# Fitting a nanobody to the helical face of a MADF domain-containing protein

The site on this MADF domain-containing protein posed a problem of mixed chemistry. Its helices displayed leucine, isoleucine, valine and phenylalanine side chains among charged and polar neighbours, with loops alongside. A binder had to cover the nonpolar surface while finding partners for the polar groups around it.

Target sequence: MAPCKEEKKFLLELIDMYRSLPALWQIKSKEYSDRQTKDSAYETLLHKYREYYKEGTKDELKKKLNALRTNFRKELKKINDSQKSGAGTAEVYESSQWCFNALLFLVDQETPAPSTSTIQLSQRDTTQEVSDLSF

Starting nanobody (VHH): DVQLQASGGGSVQAGGSLRLSCVASQNISSFFFMGWYRQVPGSQRERVALIVKKHKDYAGSVEGRFTISRDNAKNSIYLQMNNLKPEDSAVYYCRAYKDEDYWGQGTQVTVSS

Structure prediction before any mutation:
Amino acid sequence: MAPCKEEKKFLLELIDMYRSLPALWQIKSKEYSDRQTKDSAYETLLHKYREYYKEGTKDELKKKLNALRTNFRKELKKINDSQKSGAGTAEVYESSQWCFNALLFLVDQETPAPSTSTIQLSQRDTTQEVSDLSF
Amino acid sequence: DVQLQASGGGSVQAGGSLRLSCVASQNISSFFFMGWYRQVPGSQRERVALIVKKHKDYAGSVEGRFTISRDNAKNSIYLQMNNLKPEDSAVYYCRAYKDEDYWGQGTQVTVSS
């Protein structure tokens, strides 16, 4: 289910702020490895999150971000699979399509690289804990 | 075995325009993504523009001035660079990803004030 128009507008603003906080997503940056910078970035993003989700917690924010990234990864896979085969069987994920362009800054972080170990450093257990309504 | 040839660099005065081209040796419709990166000596290579099928993303410093585009018939991507500034001076590289990275040799862009 896609969020309503007002929630979509807010979530796009949240994603834009997330993009400006590389400590939260840019695996190879100095900021990503610095716990204090990362914690400060989460607090900044949580303050924004609470503008719409008034009682939101840091854990809920992390779960929201993980869900967005998981759905983005699924969209990337559908695109990649349609390019390889032309058969084009794609899972429809309605809510992630509306924010796909906003998440493109993550593409290098979400595609496999020879050193997928960098993904492991980012708590990518979220993919394996994907059972993951838990993230 | 994928070869990428970047061209179209050159010298231009501030405010001018250039169009970079990148021609691939294989069908670009099969690549997962392609993009343009730039590097000045002594700095890390930075992503300038990215294209995934029809979806595009730009670095904030070039948004509104640069446009990435794709022509599958010519096996090419392009970077239209308008309102160029001296800080845009760099070697520009095209990149393609299909299971692994492929990079072009680069083309120099020099913007004088």

Residues are numbered sequentially along each chain, without an antibody numbering scheme. All structures and effects described here were computed, and none was measured. Each variant was built on and compared with the template, meaning the best design up to that point.

## CDR3 and the target's charges

The substitution R95→L in the nanobody's CDR3 was predicted to impair binding severely. The arginine had formed a salt bridge with the target's D108, and the leucine variant could not be placed reliably on the target. Leucine cannot pair with a carboxylate, so the change may have left D108 poorly compensated. The starting design remained the template.

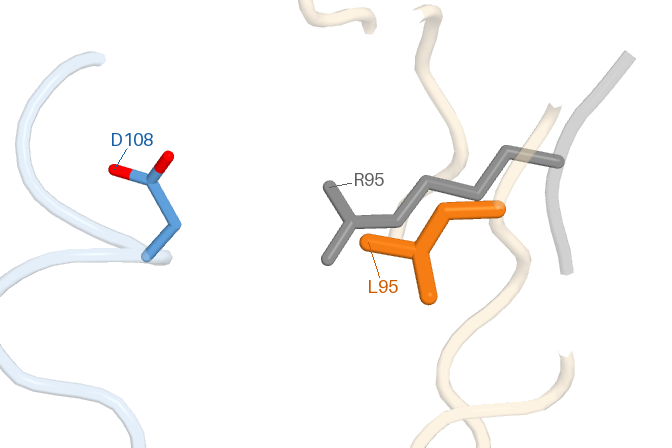
R95→L near the target's D108, with the old side chain in gray, the new one in orange and target residues in blue. The close-ups each come from a single predicted structure, whose polar contacts are dashed; only those that persist from model to model count as bonds in the text.

D99→E, also in CDR3, was expected to leave binding about the same and was not kept. The aspartate had made a salt bridge with the target's K84, whereas the longer glutamate only grazed it. With the negative charge preserved, the exact pairing seemed to matter little.

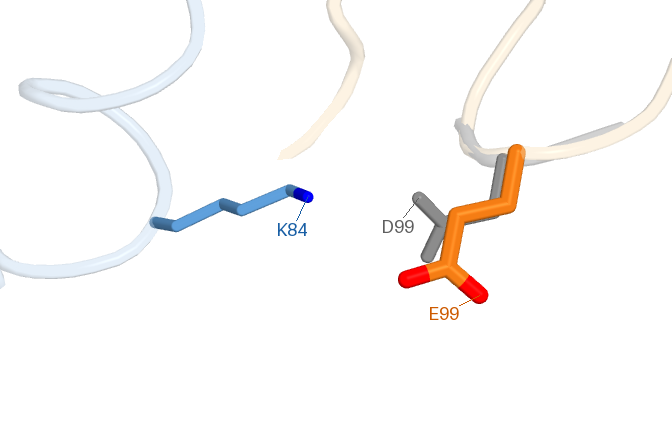
D99→E beside the target's K84, with the old binder laid onto the new pose.

## The nonpolar patch and its surroundings

In CDR2, V52→P was predicted to hurt badly and was discarded. The valine had rested against the target's I79 and L104, while the proline variant yielded no trustworthy complex. Proline restricts the backbone and lacks an amide hydrogen, so it may have distorted the loop facing this patch.

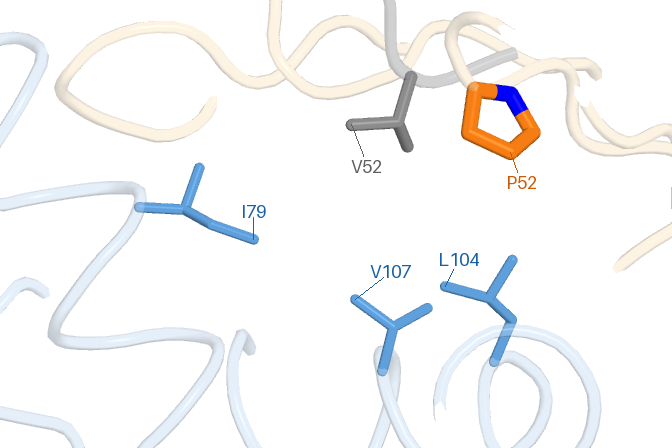
V52→P with the target's I79, L104 and V107.

A variant combining Y58→R in CDR2 with Y97→F and D99→E in CDR3 was expected to hurt and was dropped. In the template, the backbone of Y58 had hydrogen-bonded to the target's R19, Y97 had bonded to the backbone of its P112, and D99 had paired with its K84. The variant's placement was uncertain. An arginine near R19 or the missing hydroxyl at 97 could have contributed, but neither was tested alone.

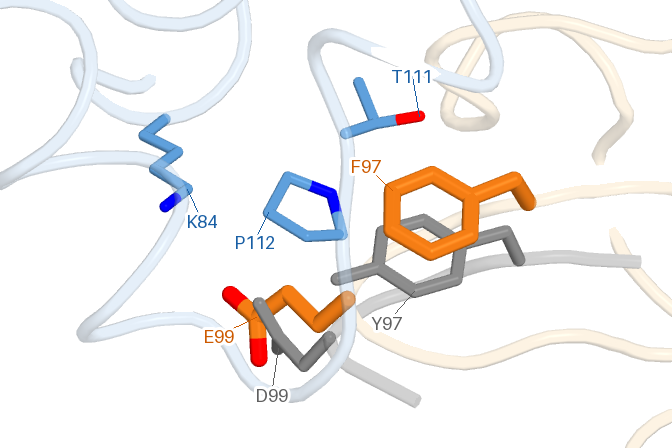
Y97→F and D99→E with the target's K84, T111 and P112.

The model predicted that L50→F in CDR2 would greatly impair binding, so leucine stayed. It had packed against the target's V107, and no dependable pose emerged with phenylalanine. Both side chains are nonpolar, which suggested that the rigid ring was the wrong size or shape for the space.

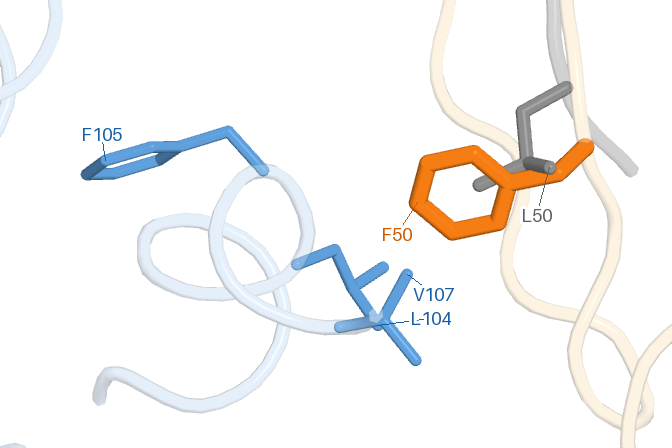
L50→F with the target's L104, F105 and V107.

F33→W in CDR1 was predicted to improve binding. Phenylalanine had touched the target's V107, and the broader indole extended that contact to D108 and T111. The nanobody's V52 also gained contact with V107, and its H55 with the target's L104, although its D99 lost the salt bridge to K84. Wider coverage of the surface apparently outweighed that loss, and this variant became the template.

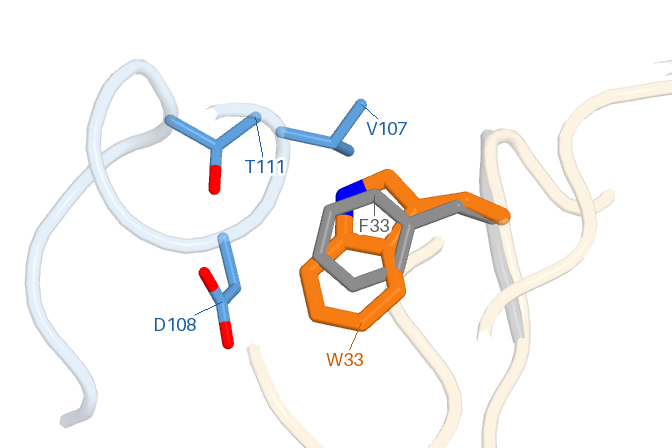
F33→W against the target's V107, D108 and T111, with the old binder laid onto the new pose.

## CDR2 from R19 to the E94 loop

With D57→S, binding was predicted to be impaired, and the template stood. The aspartate had formed a salt bridge with the target's R19 and packed on L104 and F105, whereas serine kept only L104. A close approach between the nanobody's R47 and the like-charged R19 also disappeared, but this did not compensate. An acid seemed valuable in such a positive neighbourhood.

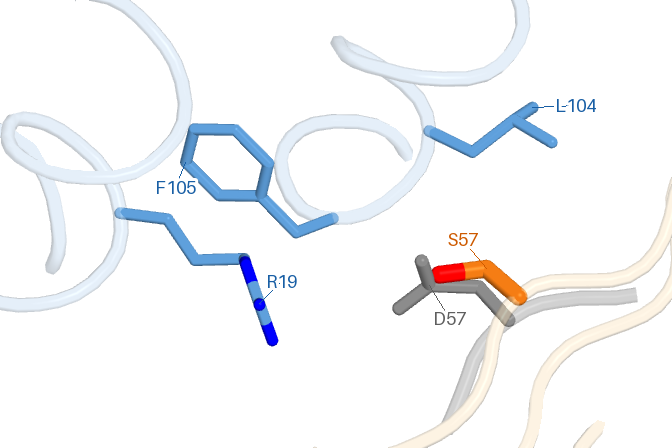
D57→S with the target's R19, L104 and F105.

Together, K53→W, H55→T and Y58→E were expected to hurt, and none was retained. Tryptophan at 53 kept contact with the target's V92 but exchanged Q83 for T89. Threonine at 55 still lay against the target's F100 and L104 but lost the histidine's hydrogen bond to N101, while glutamate at 58 preserved the backbone bond to R19.

Elsewhere, the nanobody's V52 regained I79 and L104, and its D99 paired with K84 again. The lost bond to N101 was a possible cause of the decline, but the three substitutions could not be separated.

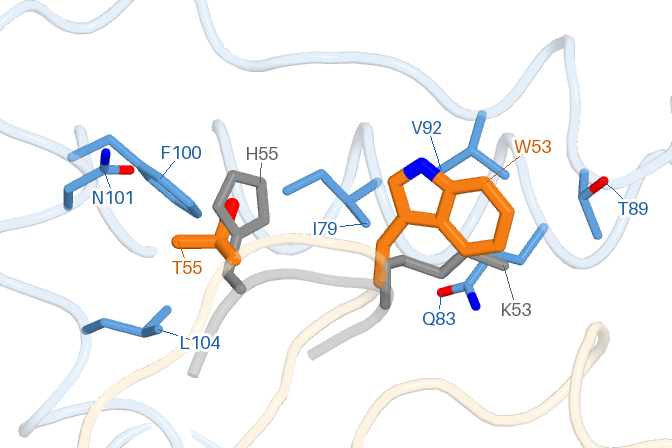
H55→T and K53→W with the target's I79, Q83, T89, V92, F100, N101 and L104.

V52→L was expected to help. In this template the valine packed on the target's V107, and leucine reached I79 as well. The extra carbon probably let it span the nonpolar patch more fully. Leucine was carried forward alongside W33.

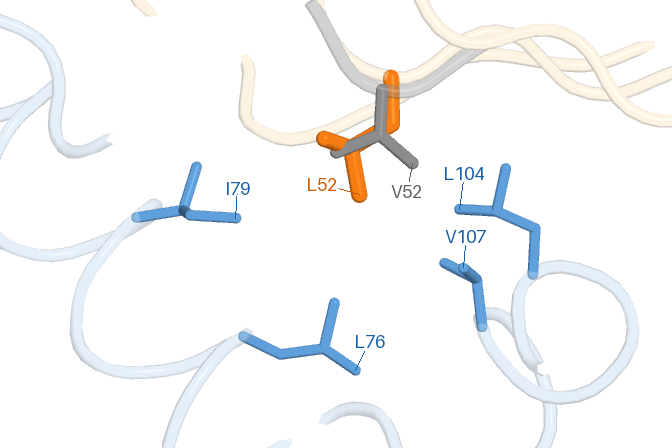
V52→L with the target's L76, I79, L104 and V107.

No appreciable change in binding was predicted for K54→H, and lysine was kept. It had only brushed the target's E94, whereas histidine formed a hydrogen bond to it. A bond to a loop residue may gain little if water can satisfy both partners equally well.

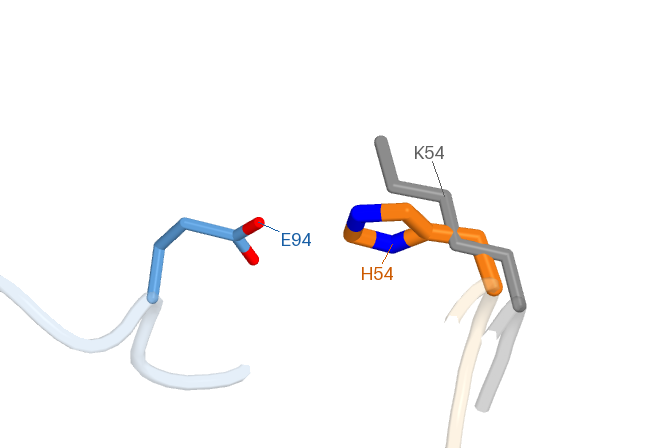
K54→H beside the target's E94.

L52→N was predicted to impair binding sharply and was set aside. Leucine had bridged the target's I79 and V107, but the asparagine variant had no reliable placement. The two side chains are similar in size, so polarity was the likely problem: an amide gives up its bonds to water and finds no replacements on a hydrocarbon surface.

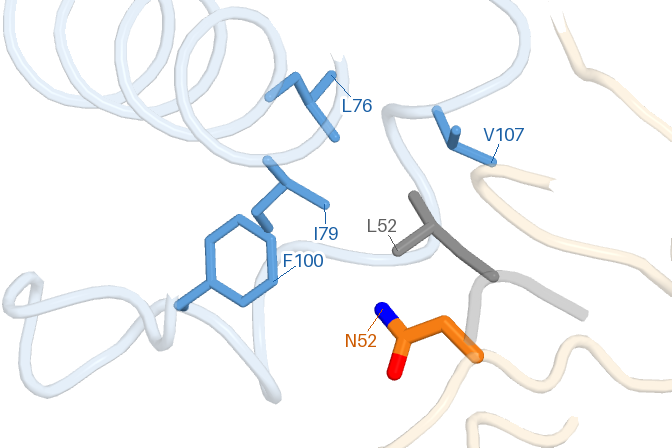
L52→N with the target's L76, I79, F100 and V107.

Y58→F was expected neither to help nor to hurt, and the template kept its tyrosine. The hydrogen bond to the target's R19 came from the nanobody's backbone and survived the substitution. The hydroxyl therefore appeared dispensable.

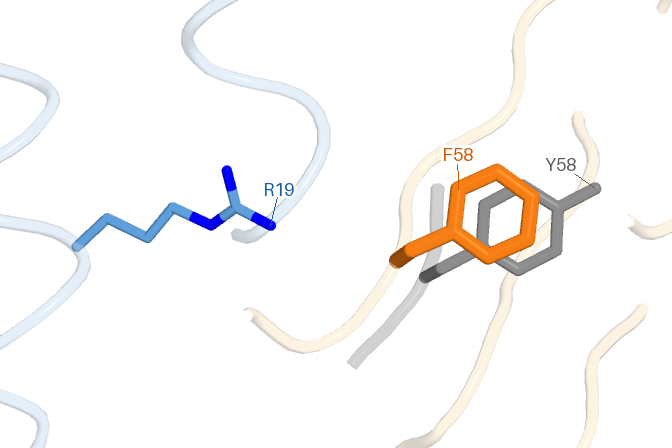
Y58→F beside the target's R19.

For K53→N, the prediction was improved binding, and the variant became the template. Lysine had reached the target's loop, packing on V92, bonding to the backbone of Y93 and forming a salt bridge with E94. Asparagine gave these up for a hydrogen bond to the helical Q83, while the nanobody's F31 lost its backbone bond to that same residue. The contacts alone did not explain the gain, though a short side chain may have cost less to hold in place.

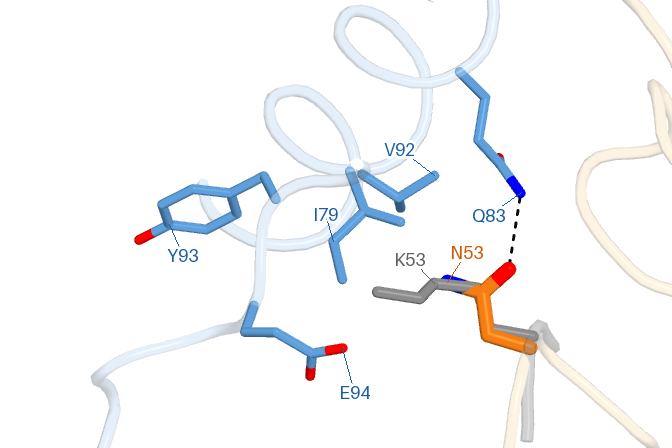
K53→N with the target's I79, Q83, V92, Y93 and E94.

L52→F was expected to hurt considerably and was not adopted. Leucine now touched the target's V107, whereas the ring lay against L76, I79, F100 and L104. Meanwhile the nanobody lost the hydrogen bonds from N53 to Q83 and from H55 to N101, along with the packing of D57 on L104. The ring seemed to win its own contacts by displacing the rest of CDR2.

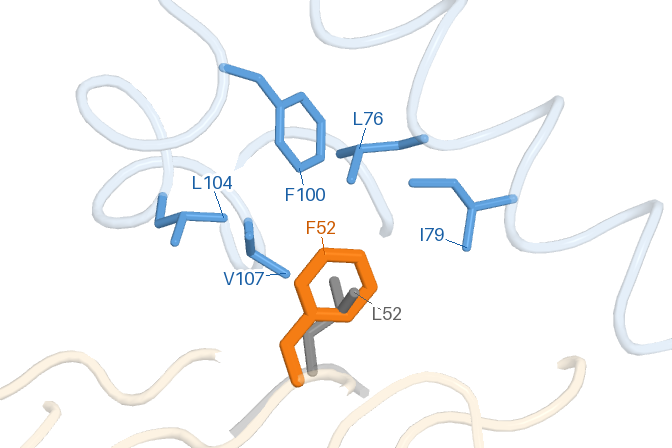
L52→F among the target's L76, I79, F100, L104 and V107.

N53→D left predicted binding essentially unchanged, so asparagine remained. Aspartate packed on the target's V92 instead of bonding to Q83, and the nanobody's F31 recovered its backbone bond to Q83. This suggested that a short polar side chain mattered more at 53 than any particular hydrogen bond.

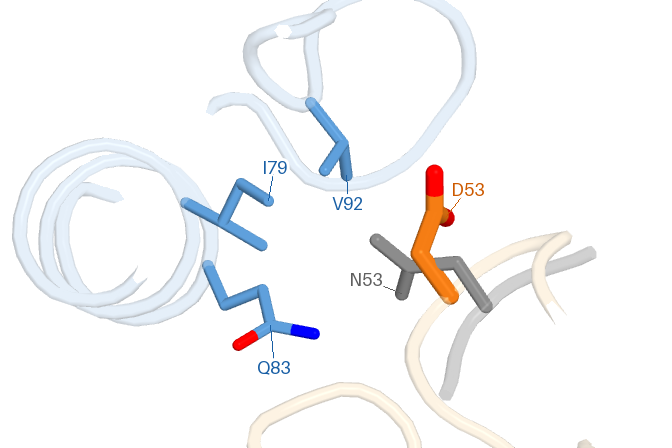
N53→D with the target's I79, Q83 and V92.

## CDR3 and the neighbouring loops

D99→Y was predicted to impair binding markedly, and the template was unchanged. The salt bridge with the target's K84 gave way to simple packing against that lysine. Earlier variants had tolerated losing this bridge while keeping an acid at 99, so the ring's bulk or the missing negative charge was a likelier cause than the broken pair alone.

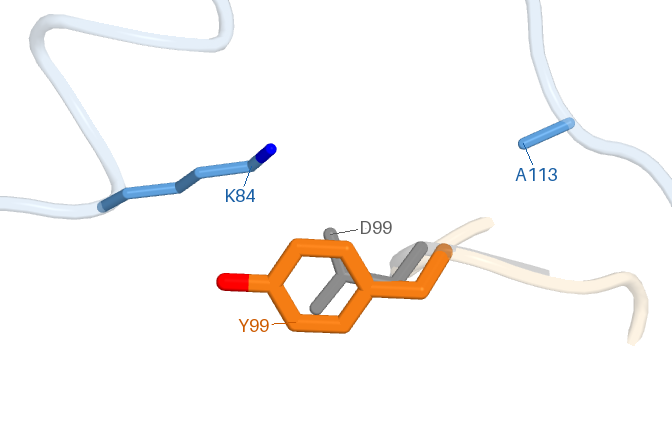
D99→Y with the target's K84 and A113.

The combination of F32→L in CDR1, H55→R in CDR2 and Y97→S in CDR3 was predicted to improve binding and was kept. Leucine at 32 held on to the target's I79 and N80 and exchanged L76 for T111. Arginine at 55 preserved the histidine's contacts with the target's F100, L104 and N101 and added a salt bridge to E94. Serine at 97 only skimmed the target's T111 and P112, giving up the tyrosine's packing and its bond to the P112 backbone.

The nanobody's D99 also gained a hydrogen bond to N80 and its D101 settled against P112, while its L52 lost contact with V107. The new salt bridge and the repacking of CDR3 were both plausible contributors, but no single substitution could be credited.

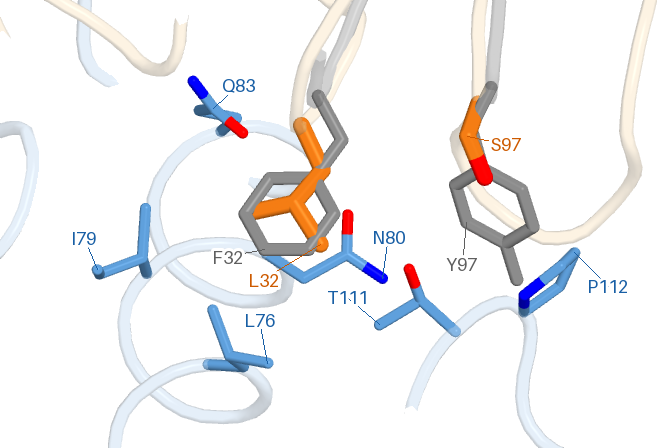
F32→L and Y97→S with the target's L76, I79, N80, Q83, T111 and P112.

## What the target asks of a binder

That last variant was the best overall, carrying F32→L, F33→W, V52→L, K53→N, H55→R and Y97→S. Its complex was modelled with confidence, and it was predicted to bind far better than the starting nanobody.

Final sequence: DVQLQASGGGSVQAGGSLRLSCVASQNISSFLWMGWYRQVPGSQRERVALILNKRKDYAGSVEGRFTISRDNAKNSIYLQMNNLKPEDSAVYYCRASKDEDYWGQGTQVTVSS

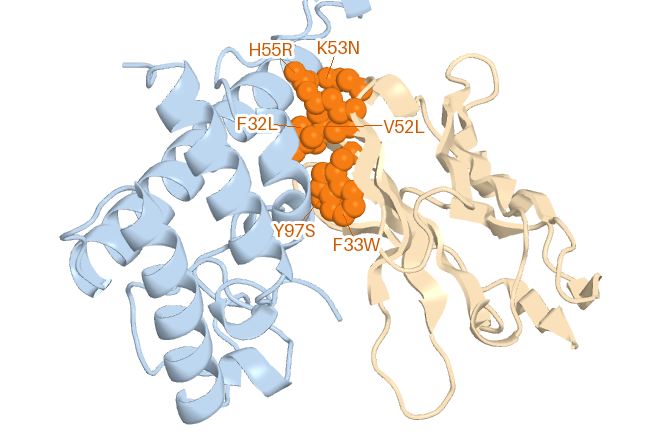
The whole final complex, with the target in pale blue, the binder in pale orange and the side chains that differ from the start as orange spheres.

The predictions favored well-fitted nonpolar side chains over the target's I79, L104 and V107. In the nanobody, that meant a broad tryptophan at 33 and leucines at 50 and 52, although L52 had no clear target contact in the final model. Phenylalanine at 50 or 52, and proline or asparagine at 52, were strongly disfavored.

Around that patch, the predictions favored complementary charges: the nanobody's D57 opposite the target's R19, and an acid at 99 near its K84. The target's D108 was held by the framework residues Y37 and R47 in the final model. The nanobody's R95 no longer paired with it, but had been costly to replace with leucine at the start. Serine at 57 and tyrosine at 99 were also choices to avoid.

At the polar edge, the predictions favored a short asparagine or aspartate at nanobody position 53, near the target's Q83, and tolerated modest changes at 54 and 58. L32, S97 and an R55 reaching the target's E94 and N101 were supported only as a set. Throughout, a side chain's fit with its neighbours was a better guide to predicted binding than how much of the target it touched.